Side-chain changes in a minibinder designed against flavodoxin

The target is flavodoxin: MSIAVIYGSSMGNTEGAANIIAQKLGISDVLNIADINAEKINSYDKLICGTSTWGSGDFQDDWDGFDFSALNLSGKTVAVFGMGDSESYSDTYCSAMGKLAQALKAAGANLVGAVSTGGYTFESSEAVEGDKFVGLALDNDNHEDLTESRIDAWLEQIKPHFS

The starting design is an 88-residue minibinder: MEIEVTQEVNEKLNPPHIDIFVTVKSEDEEELAKAKKKFKELFIKLGKVKIDAQLTQEPGIQTYFFRIKDPKLVKLAREEIEKVIKSL

Modelled complex:
Amino acid sequence: MSIAVIYGSSMGNTEGAANIIAQKLGISDVLNIADINAEKINSYDKLICGTSTWGSGDFQDDWDGFDFSALNLSGKTVAVFGMGDSESYSDTYCSAMGKLAQALKAAGANLVGAVSTGGYTFESSEAVEGDKFVGLALDNDNHEDLTESRIDAWLEQIKPHFS
Amino acid sequence: MEIEVTQEVNEKLNPPHIDIFVTVKSEDEEELAKAKKKFKELFIKLGKVKIDAQLTQEPGIQTYFFRIKDPKLVKLAREEIEKVIKSL
């Protein structure tokens, strides 16, 4: 059973969250999307994938350049997390996480780890379906004090899928 | 309070982007709070002309990252950043 945490990070916030998640789950493979290709990703049985969101809602740079058409994630469990700015960019909060989830689902992924929007304040997000984010939404700009507790709660939820 | 501004061309992107980093260092949390408020207001202002931005923080250090796709906007971005710096 092979598991990887894969991240795209421009400022290190998402990389930091990826490392915390990996450490707490005992996952040794923490990979920057900039350094790997689809063949490497396809070799894992399960994935946890993270991205930051630009203010426009655009993908982080390295995810934006990635060829998702080469992914084959059929039958694989995948969870997503995202870093965003719920105050300055409240109308695109973590929207890149939504785009990432869509791309991974199109590649066949079985997405797990949706998180209630309760306790969040923002205007809109592409990462929301109904009353839940498709994955873990984080905000180091405005709510860094909540990041570890949000990760801890999320990991309790998803740990049965990744143990 | 120390403030450093650096600018790079990011050749890894097509077309290349101009990246501006503003690093604010202070032992005074009130100075950091004021800087954050003003730079976050600038994020909104520059976002209207499609200049994207991010913030990362450590104890005593804030780094504001502005990404500019249109090189014609670099002068505007630098002028607006300098206005914020002078207001601190």

All structures and changes in binding described here are computational predictions, and none has been checked by experiment.

The first design makes the mutation F43W in helix 1 of the binder. The starting design has no reliable placement on the target, so F43 cannot be assigned any partners. For the F43W variant, the predicted affinity declines. Tryptophan is bulkier than phenylalanine, but this variant cannot be placed either, and no contacts explain the result. The starting design remains the current lead, the sequence on which further mutations are made.

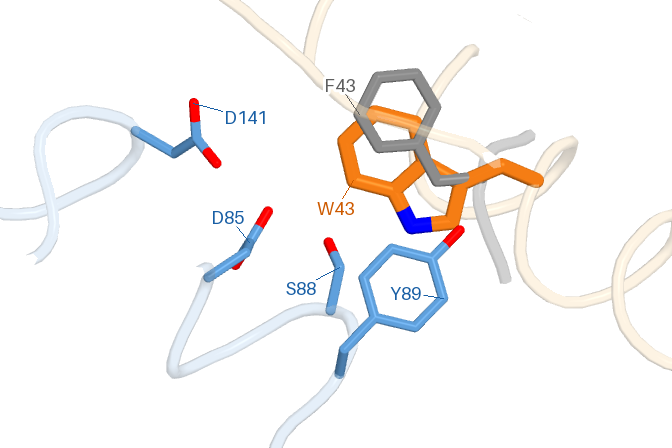
Binder mutation F43W, with the old side chain in gray, the new one in orange, and target residues D85, S88, Y89 and D141 in blue. Here and below, any dashes link polar atoms that lie close in one sampled model; some don't hold up in repeat predictions, and the text doesn't count them.

H17P changes a loop histidine whose partners are likewise unknown. The predicted consequence is strengthened binding, and this design becomes the current lead. The binder now takes a defined position on flavodoxin, although P17 makes no lasting contact with it. Proline restricts backbone rotation, so it may help indirectly by settling the shape of the loop.

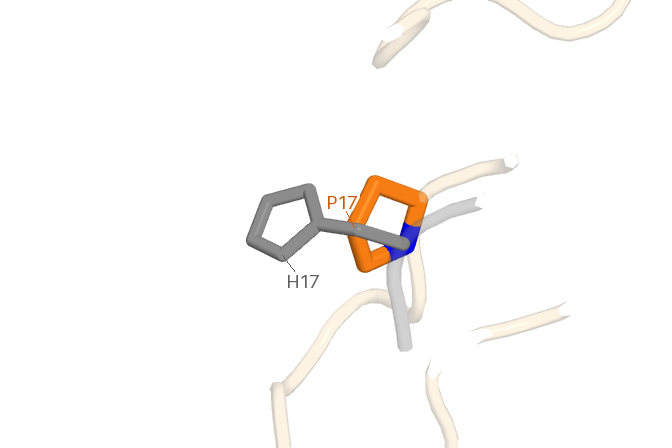
Binder mutation H17P, with no target residue near enough to be drawn.

F43L/A53K/F65I alters three parts of the binder. In the current lead, F43 rests against target S88 and Y89, the backbone of A53 in strand 3 hydrogen-bonds to target Y89, and F65 in strand 4 lies against target M11 and W54. In the model, this combination seems strongly unfavorable to binding. The variant has no dependable binding position. Losing two aromatic rings could be responsible, as could adding a long, charged lysine, and their effects cannot be separated.

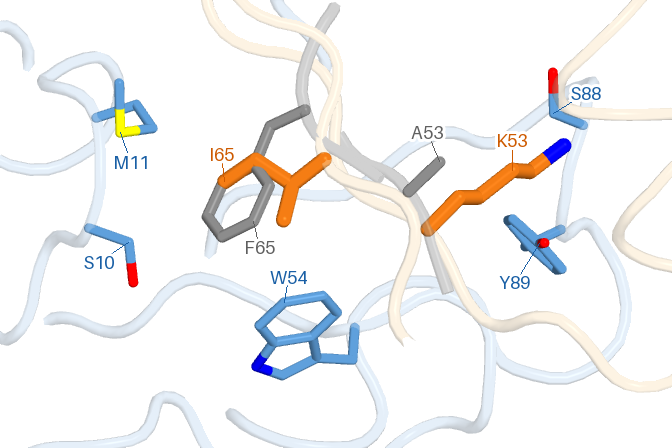
Binder mutations A53K and F65I, with target S10, M11, W54, S88 and Y89.

D52M/A53Y/Q57R changes strand 3 and the loop before it. Binder D52 sits along target W54, G55 and S56, hydrogen-bonding to S56 close to the like charge of target D58. Binder A53 has its backbone bond to target Y89, and Q57 bonds to the backbone of target N140. The predicted change in binding is a large decrease. No new contacts can be assigned with confidence. All three replacements are larger, so crowding may add to the loss of polar bonds.

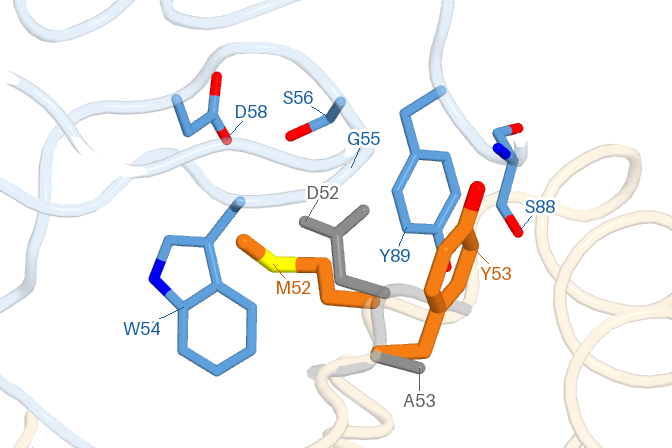
Binder mutations D52M and A53Y laid onto the earlier design's pose, with target W54, G55, S56, D58, S88 and Y89.

K40M/I51L pairs a helix 1 mutation with a loop mutation. Binder K40 forms salt bridges with target D85 and D141, while I51 has no consistent partner. After these mutations, the binder is expected to show a large loss in affinity relative to the current lead. Its placement becomes uncertain. Methionine has much of lysine's length but no charge to pair with the aspartates, which is a plausible cause, though I51L may also contribute.

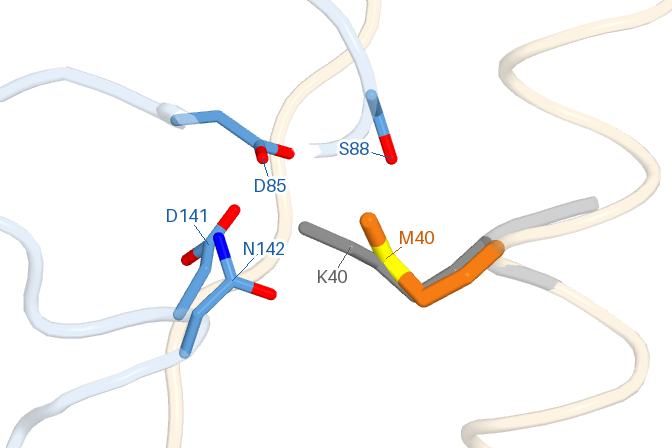
Binder mutation K40M superimposed on the earlier design's pose, with target D85, S88, D141 and N142.

In I44N/Q54N/L55R, the helix 1 residue I44 starts out touching target S88. In strand 3, Q54 lies against target M11 and W54, while L55 touches target D141 and bonds through its backbone to target N13. For this variant, the computed affinity declines sharply. The model finds no convincing arrangement of the complex. Two nonpolar side chains become polar or charged and the glutamine is shortened, and any of these changes might spoil the fit.

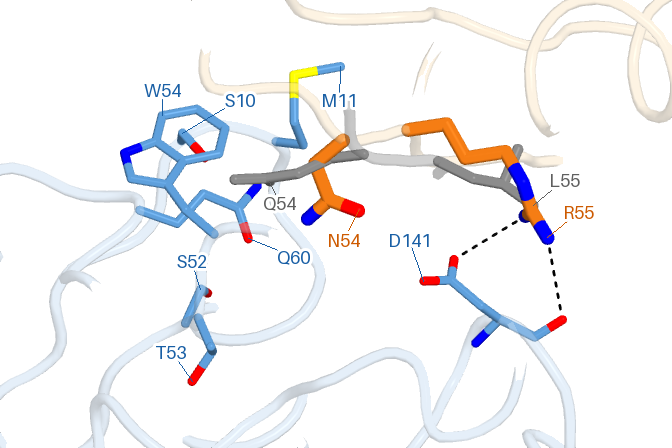
Binder mutations Q54N and L55R, with target residues including M11, W54 and D141.

I44V/Q54S returns to two of those positions, the isoleucine beside target S88 and the glutamine against target M11 and W54. The modelled consequence is weakened binding. V44 still reaches target S88, but S54 only grazes its two partners. Elsewhere, binder L13 and K69 pick up target D61 and binder F21 meets target M11, while binder F43 loses target S88 and binder D52 loses part of its hold on target G55 and S56. Serine may be too short to fill the glutamine's space, although the valine could share the blame.

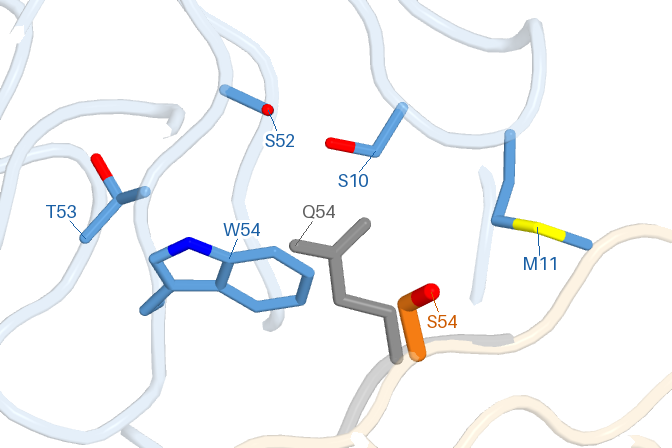
Binder mutation Q54S, with target S10, M11, S52, T53 and W54.

K36Y/K40H replaces two lysines in helix 1. K36 hydrogen-bonds to the backbone of target D141, and K40 bridges target D85 and D141. Placed in the current lead, the pair appears highly unfavorable to predicted binding. The binder no longer settles in a clear position. Tyrosine is neutral and histidine is mostly uncharged at neutral pH, so this acidic patch probably loses the positive charge that complements it.

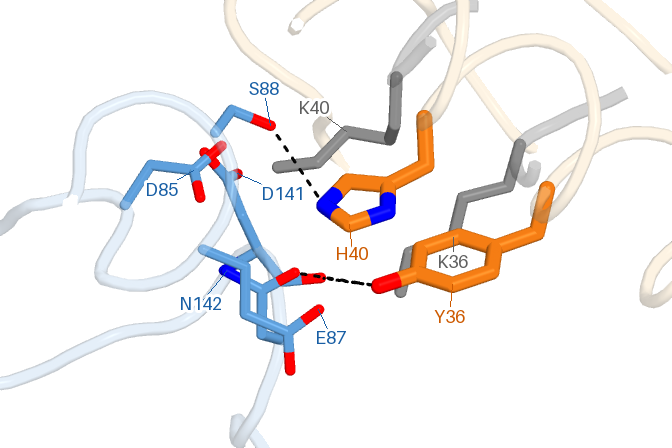
Binder mutations K36Y and K40H, with target D85, E87, S88, D141 and N142.

The next design is I51T/Q54N/R67Y. Binder I51 has no regular contact, Q54 touches target M11 and W54, and R67 in strand 4 lies against target W54 while forming a salt bridge with target D61. The computed change in binding is a steep decrease. The new contacts cannot be read reliably. Tyrosine cannot replace arginine's salt bridge and asparagine has less reach than glutamine, but neither is isolated as the cause.

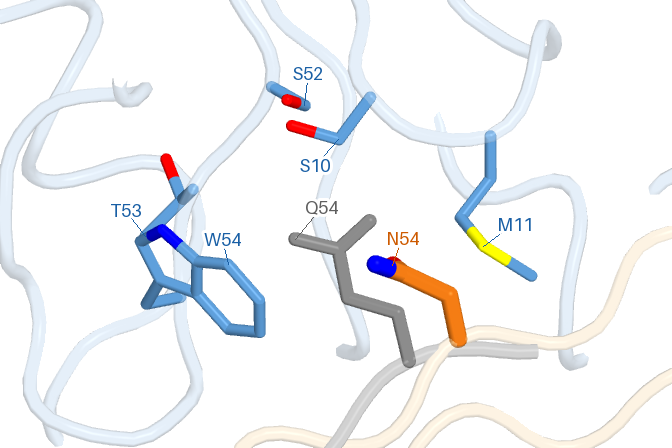
Binder mutation Q54N laid onto the earlier design's pose, with target S10, M11, S52, T53 and W54.

F43N changes only the helix 1 phenylalanine that rests on target S88 and Y89. After this mutation, the binder is predicted to have far less affinity than the current lead. It also loses its defined placement. A small amide probably cannot replace the broad nonpolar face of the ring. Since tryptophan also fares worse, albeit in the starting design, both size and chemistry seem to matter here.

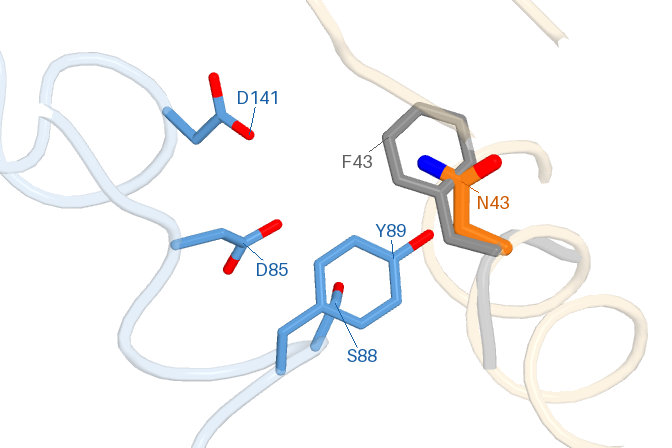
Binder mutation F43N overlaid on the earlier design's pose, with target D85, S88, Y89 and D141.

K40M now appears alone, replacing the lysine that pairs with target D85 and D141. For this variant, the predicted affinity falls steeply. No trustworthy complex emerges, so K40M is enough to do such damage without I51L. Together with the histidine-containing variant, this suggests that position 40 needs a positive charge that can reach the aspartates.

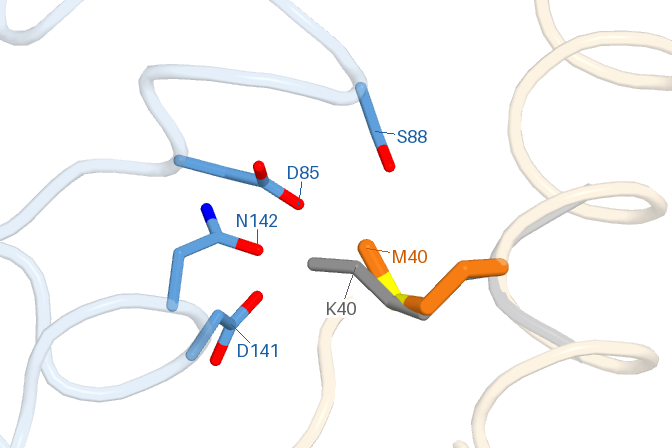
Binder mutation K40M laid onto the earlier design's pose, with target D85, S88, D141 and N142.

D52F/A53G/T56A revisits the loop and strand 3. Binder D52 lies along target W54, G55 and S56, bonding to S56 near the like charge of target D58. The A53 backbone bonds to target Y89, and binder T56 touches target M11 and bonds to its backbone. The predicted consequence is greatly strengthened binding, and all three mutations join H17P in the current lead.

F52 gives up the aspartate's hydrogen bonds but covers the same target residues and also reaches target Y89. G53 keeps the backbone bond, and A56 touches target M11 without bonding to it. Binder K40 gains a hydrogen bond to target S88, while binder K69 loses a salt bridge to target D58. Added ring packing, relief of charge repulsion, or a closer fit of the strand with smaller side chains could each contribute.

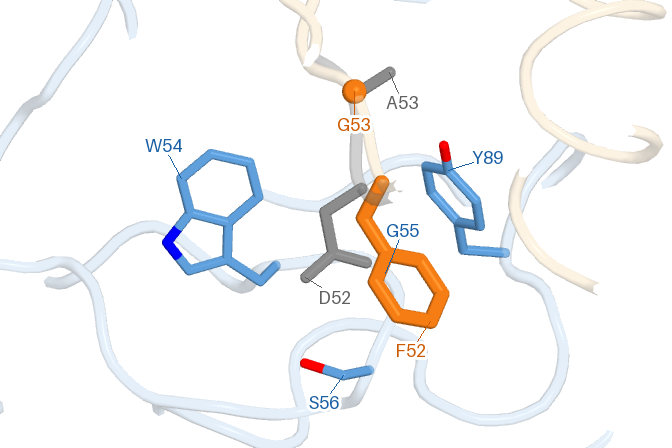
Binder mutations D52F and A53G, with target W54, G55, S56 and Y89.

Q57D changes the strand 3 glutamine that hydrogen-bonds to the backbone of target N140. In the current lead, this mutation seems very unfavorable to modelled binding. The binder's position can no longer be established. Aspartate is shorter, lacks the amide's hydrogen-bond donor, and would bring negative charge near target D141 and E144, so a lost bond and repulsion are both likely factors.

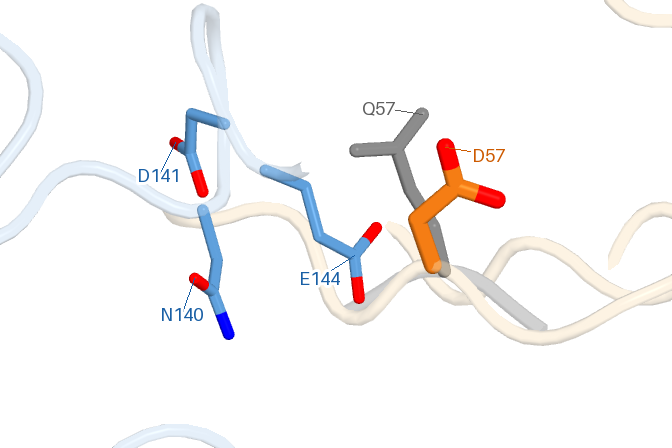
Binder mutation Q57D, with target N140, D141 and E144.

G47K/L55F changes a helix 1 glycine with no persistent target contact, along with the strand 3 leucine that touches target D141 and bonds through its backbone to target N13. The predicted change in binding is an increase, and both mutations are carried into the current lead. K47 lies against target Y89 and forms a salt bridge with target D91, while F55 keeps the leucine's contacts. Binder Q57 switches its hydrogen bond from target N140 to E144, and binder K40 trades its bond to target S88 for packing against target D141. The new salt bridge is an attractive explanation, and lysine also suits a helix better than glycine, but the larger ring at 55 may contribute too.

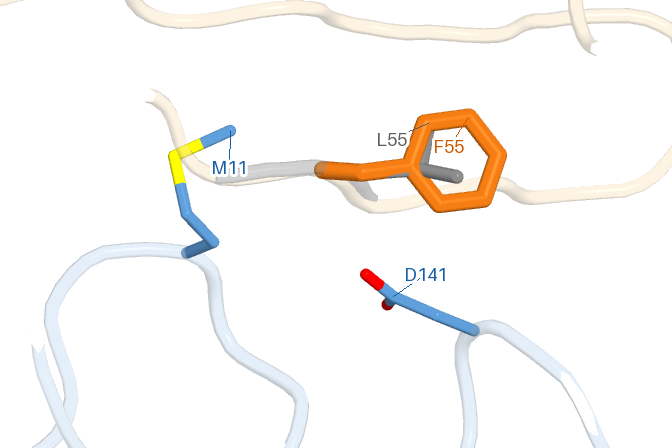
Binder mutation L55F, with target M11 and D141.

F65W enlarges the strand 4 ring that sits against target M11 and W54. After this mutation, the binder is expected to show about the same affinity as the current lead, which keeps F65. W65 retains both partners and also touches target S10. There seems to be room for a bigger ring, with little to gain from filling it.

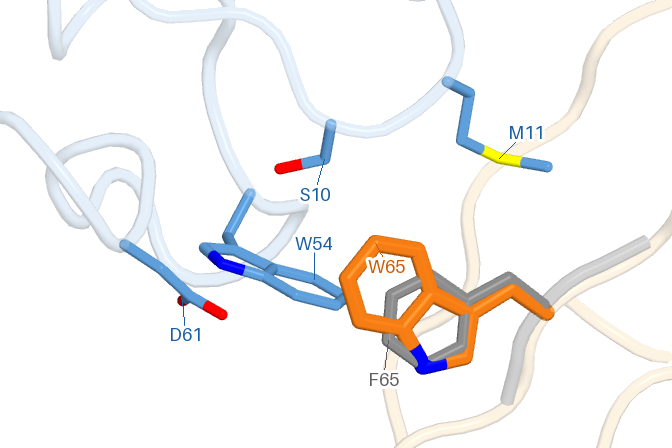
Binder mutation F65W, with target S10, M11, W54 and D61.

F52D restores the original loop aspartate in place of a phenylalanine that now touches target G55, S56 and Y89. For this variant, the computed affinity holds roughly steady, and F52 stays in the current lead. D52 lies along target W54, G55 and S56 and hydrogen-bonds to the latter two, again near target D58. Binder K47 and G53 gain bonds to target G55, while binder F43 loses touch with target S88. Polar bonds apparently compensate for the ring's packing. This hints that A53G or T56A matters more in the earlier triple mutation, though G47K/L55F has since changed the surroundings.

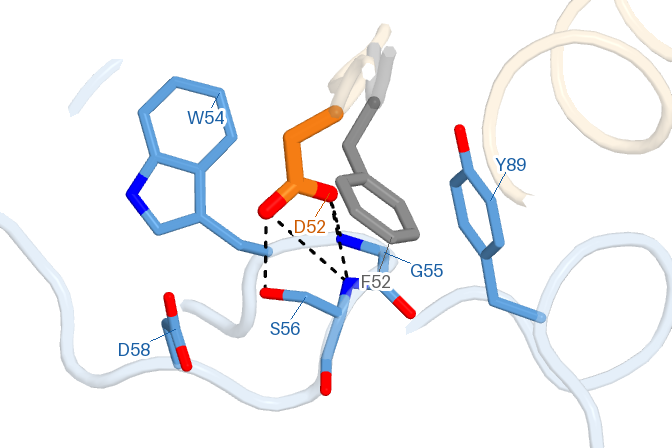
Binder mutation F52D, with target W54, G55, S56, D58 and Y89.

F65Y adds a hydroxyl to the ring that contacts target M11 and W54. The predicted consequence is essentially preserved binding, and the current lead is unchanged. Y65 touches the same residues and forms no new hydrogen bond to the target, suggesting that nonpolar surface does the work here.

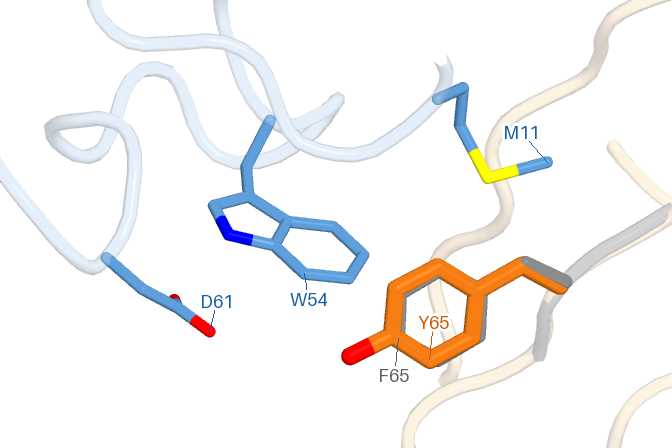
Binder mutation F65Y, with target M11, W54 and D61.

L13R/F52D/F65M changes two loops and strand 4. Binder L13 only brushes target D61, F52 touches target G55, S56 and Y89, and F65 rests on target M11 and W54. The combination seems to make little difference to predicted binding and is not carried forward. R13 forms salt bridges with target D58, D61 and D64 and bonds to the backbone of target F59, while binder K12 pairs with target D62. D52 again bonds to target G55 and S56, and M65 keeps the ring's partners. However, binder F43 loses target S88, and binder Q57 loses its bond to target E144. Gains and losses may cancel, or the new salt bridges may barely repay the cost of stripping water from their charges.

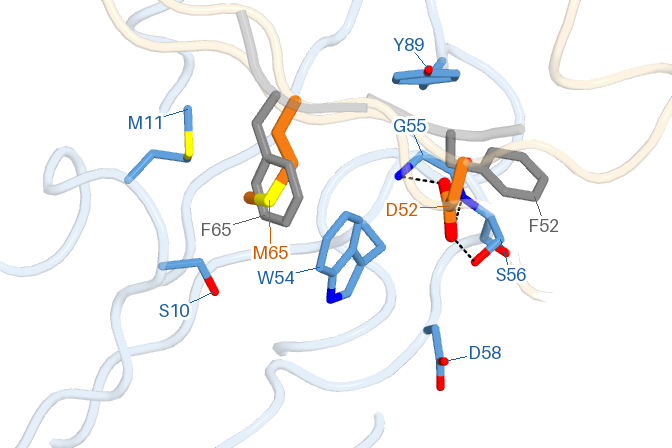
Binder mutations F52D and F65M, with target residues including M11, W54, G55, S56 and Y89.

The best design overall carries H17P/G47K/D52F/A53G/L55F/T56A. It has a confidently modelled interface and is predicted to bind far better than the starting design.

Its sequence is: MEIEVTQEVNEKLNPPPIDIFVTVKSEDEEELAKAKKKFKELFIKLKKVKIFGQFAQEPGIQTYFFRIKDPKLVKLAREEIEKVIKSL

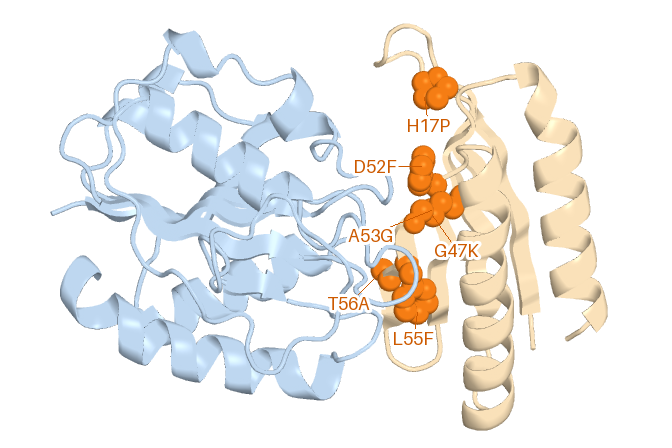
The whole final complex, with flavodoxin in pale blue, the binder in pale orange, and side chains that differ from the start as orange spheres.

Against flavodoxin, the predictions favor an interface carried by binder helix 1 and strands 3 and 4. On the helix, they favor lysine at 40 for target D85 and D141, and phenylalanine at 43 for target S88 and Y89. On strand 3, they favor a neutral hydrogen-bond donor, glutamine, at 57 near target N140 and E144. Single mutations support these choices, as well as proline at 17, which has no direct role in the interface.

Evidence from combined mutations is less certain. It favors keeping binder K36 near target D141, I44 against target S88, Q54 against target M11 and W54, and R67 beside target W54 and D61. It also favors lysine at 47 for target D91 together with phenylalanine at 55, and small residues at 53 and 56. Binder position 52 accepts either phenylalanine or aspartate, and position 65 accepts several large, mostly nonpolar side chains against target M11 and W54.

The predictions argue against neutralizing binder K40, placing a small polar residue or tryptophan at 43, and putting an acid at 57. More tentatively, they disfavor shortening Q54 or adding bulk at 53.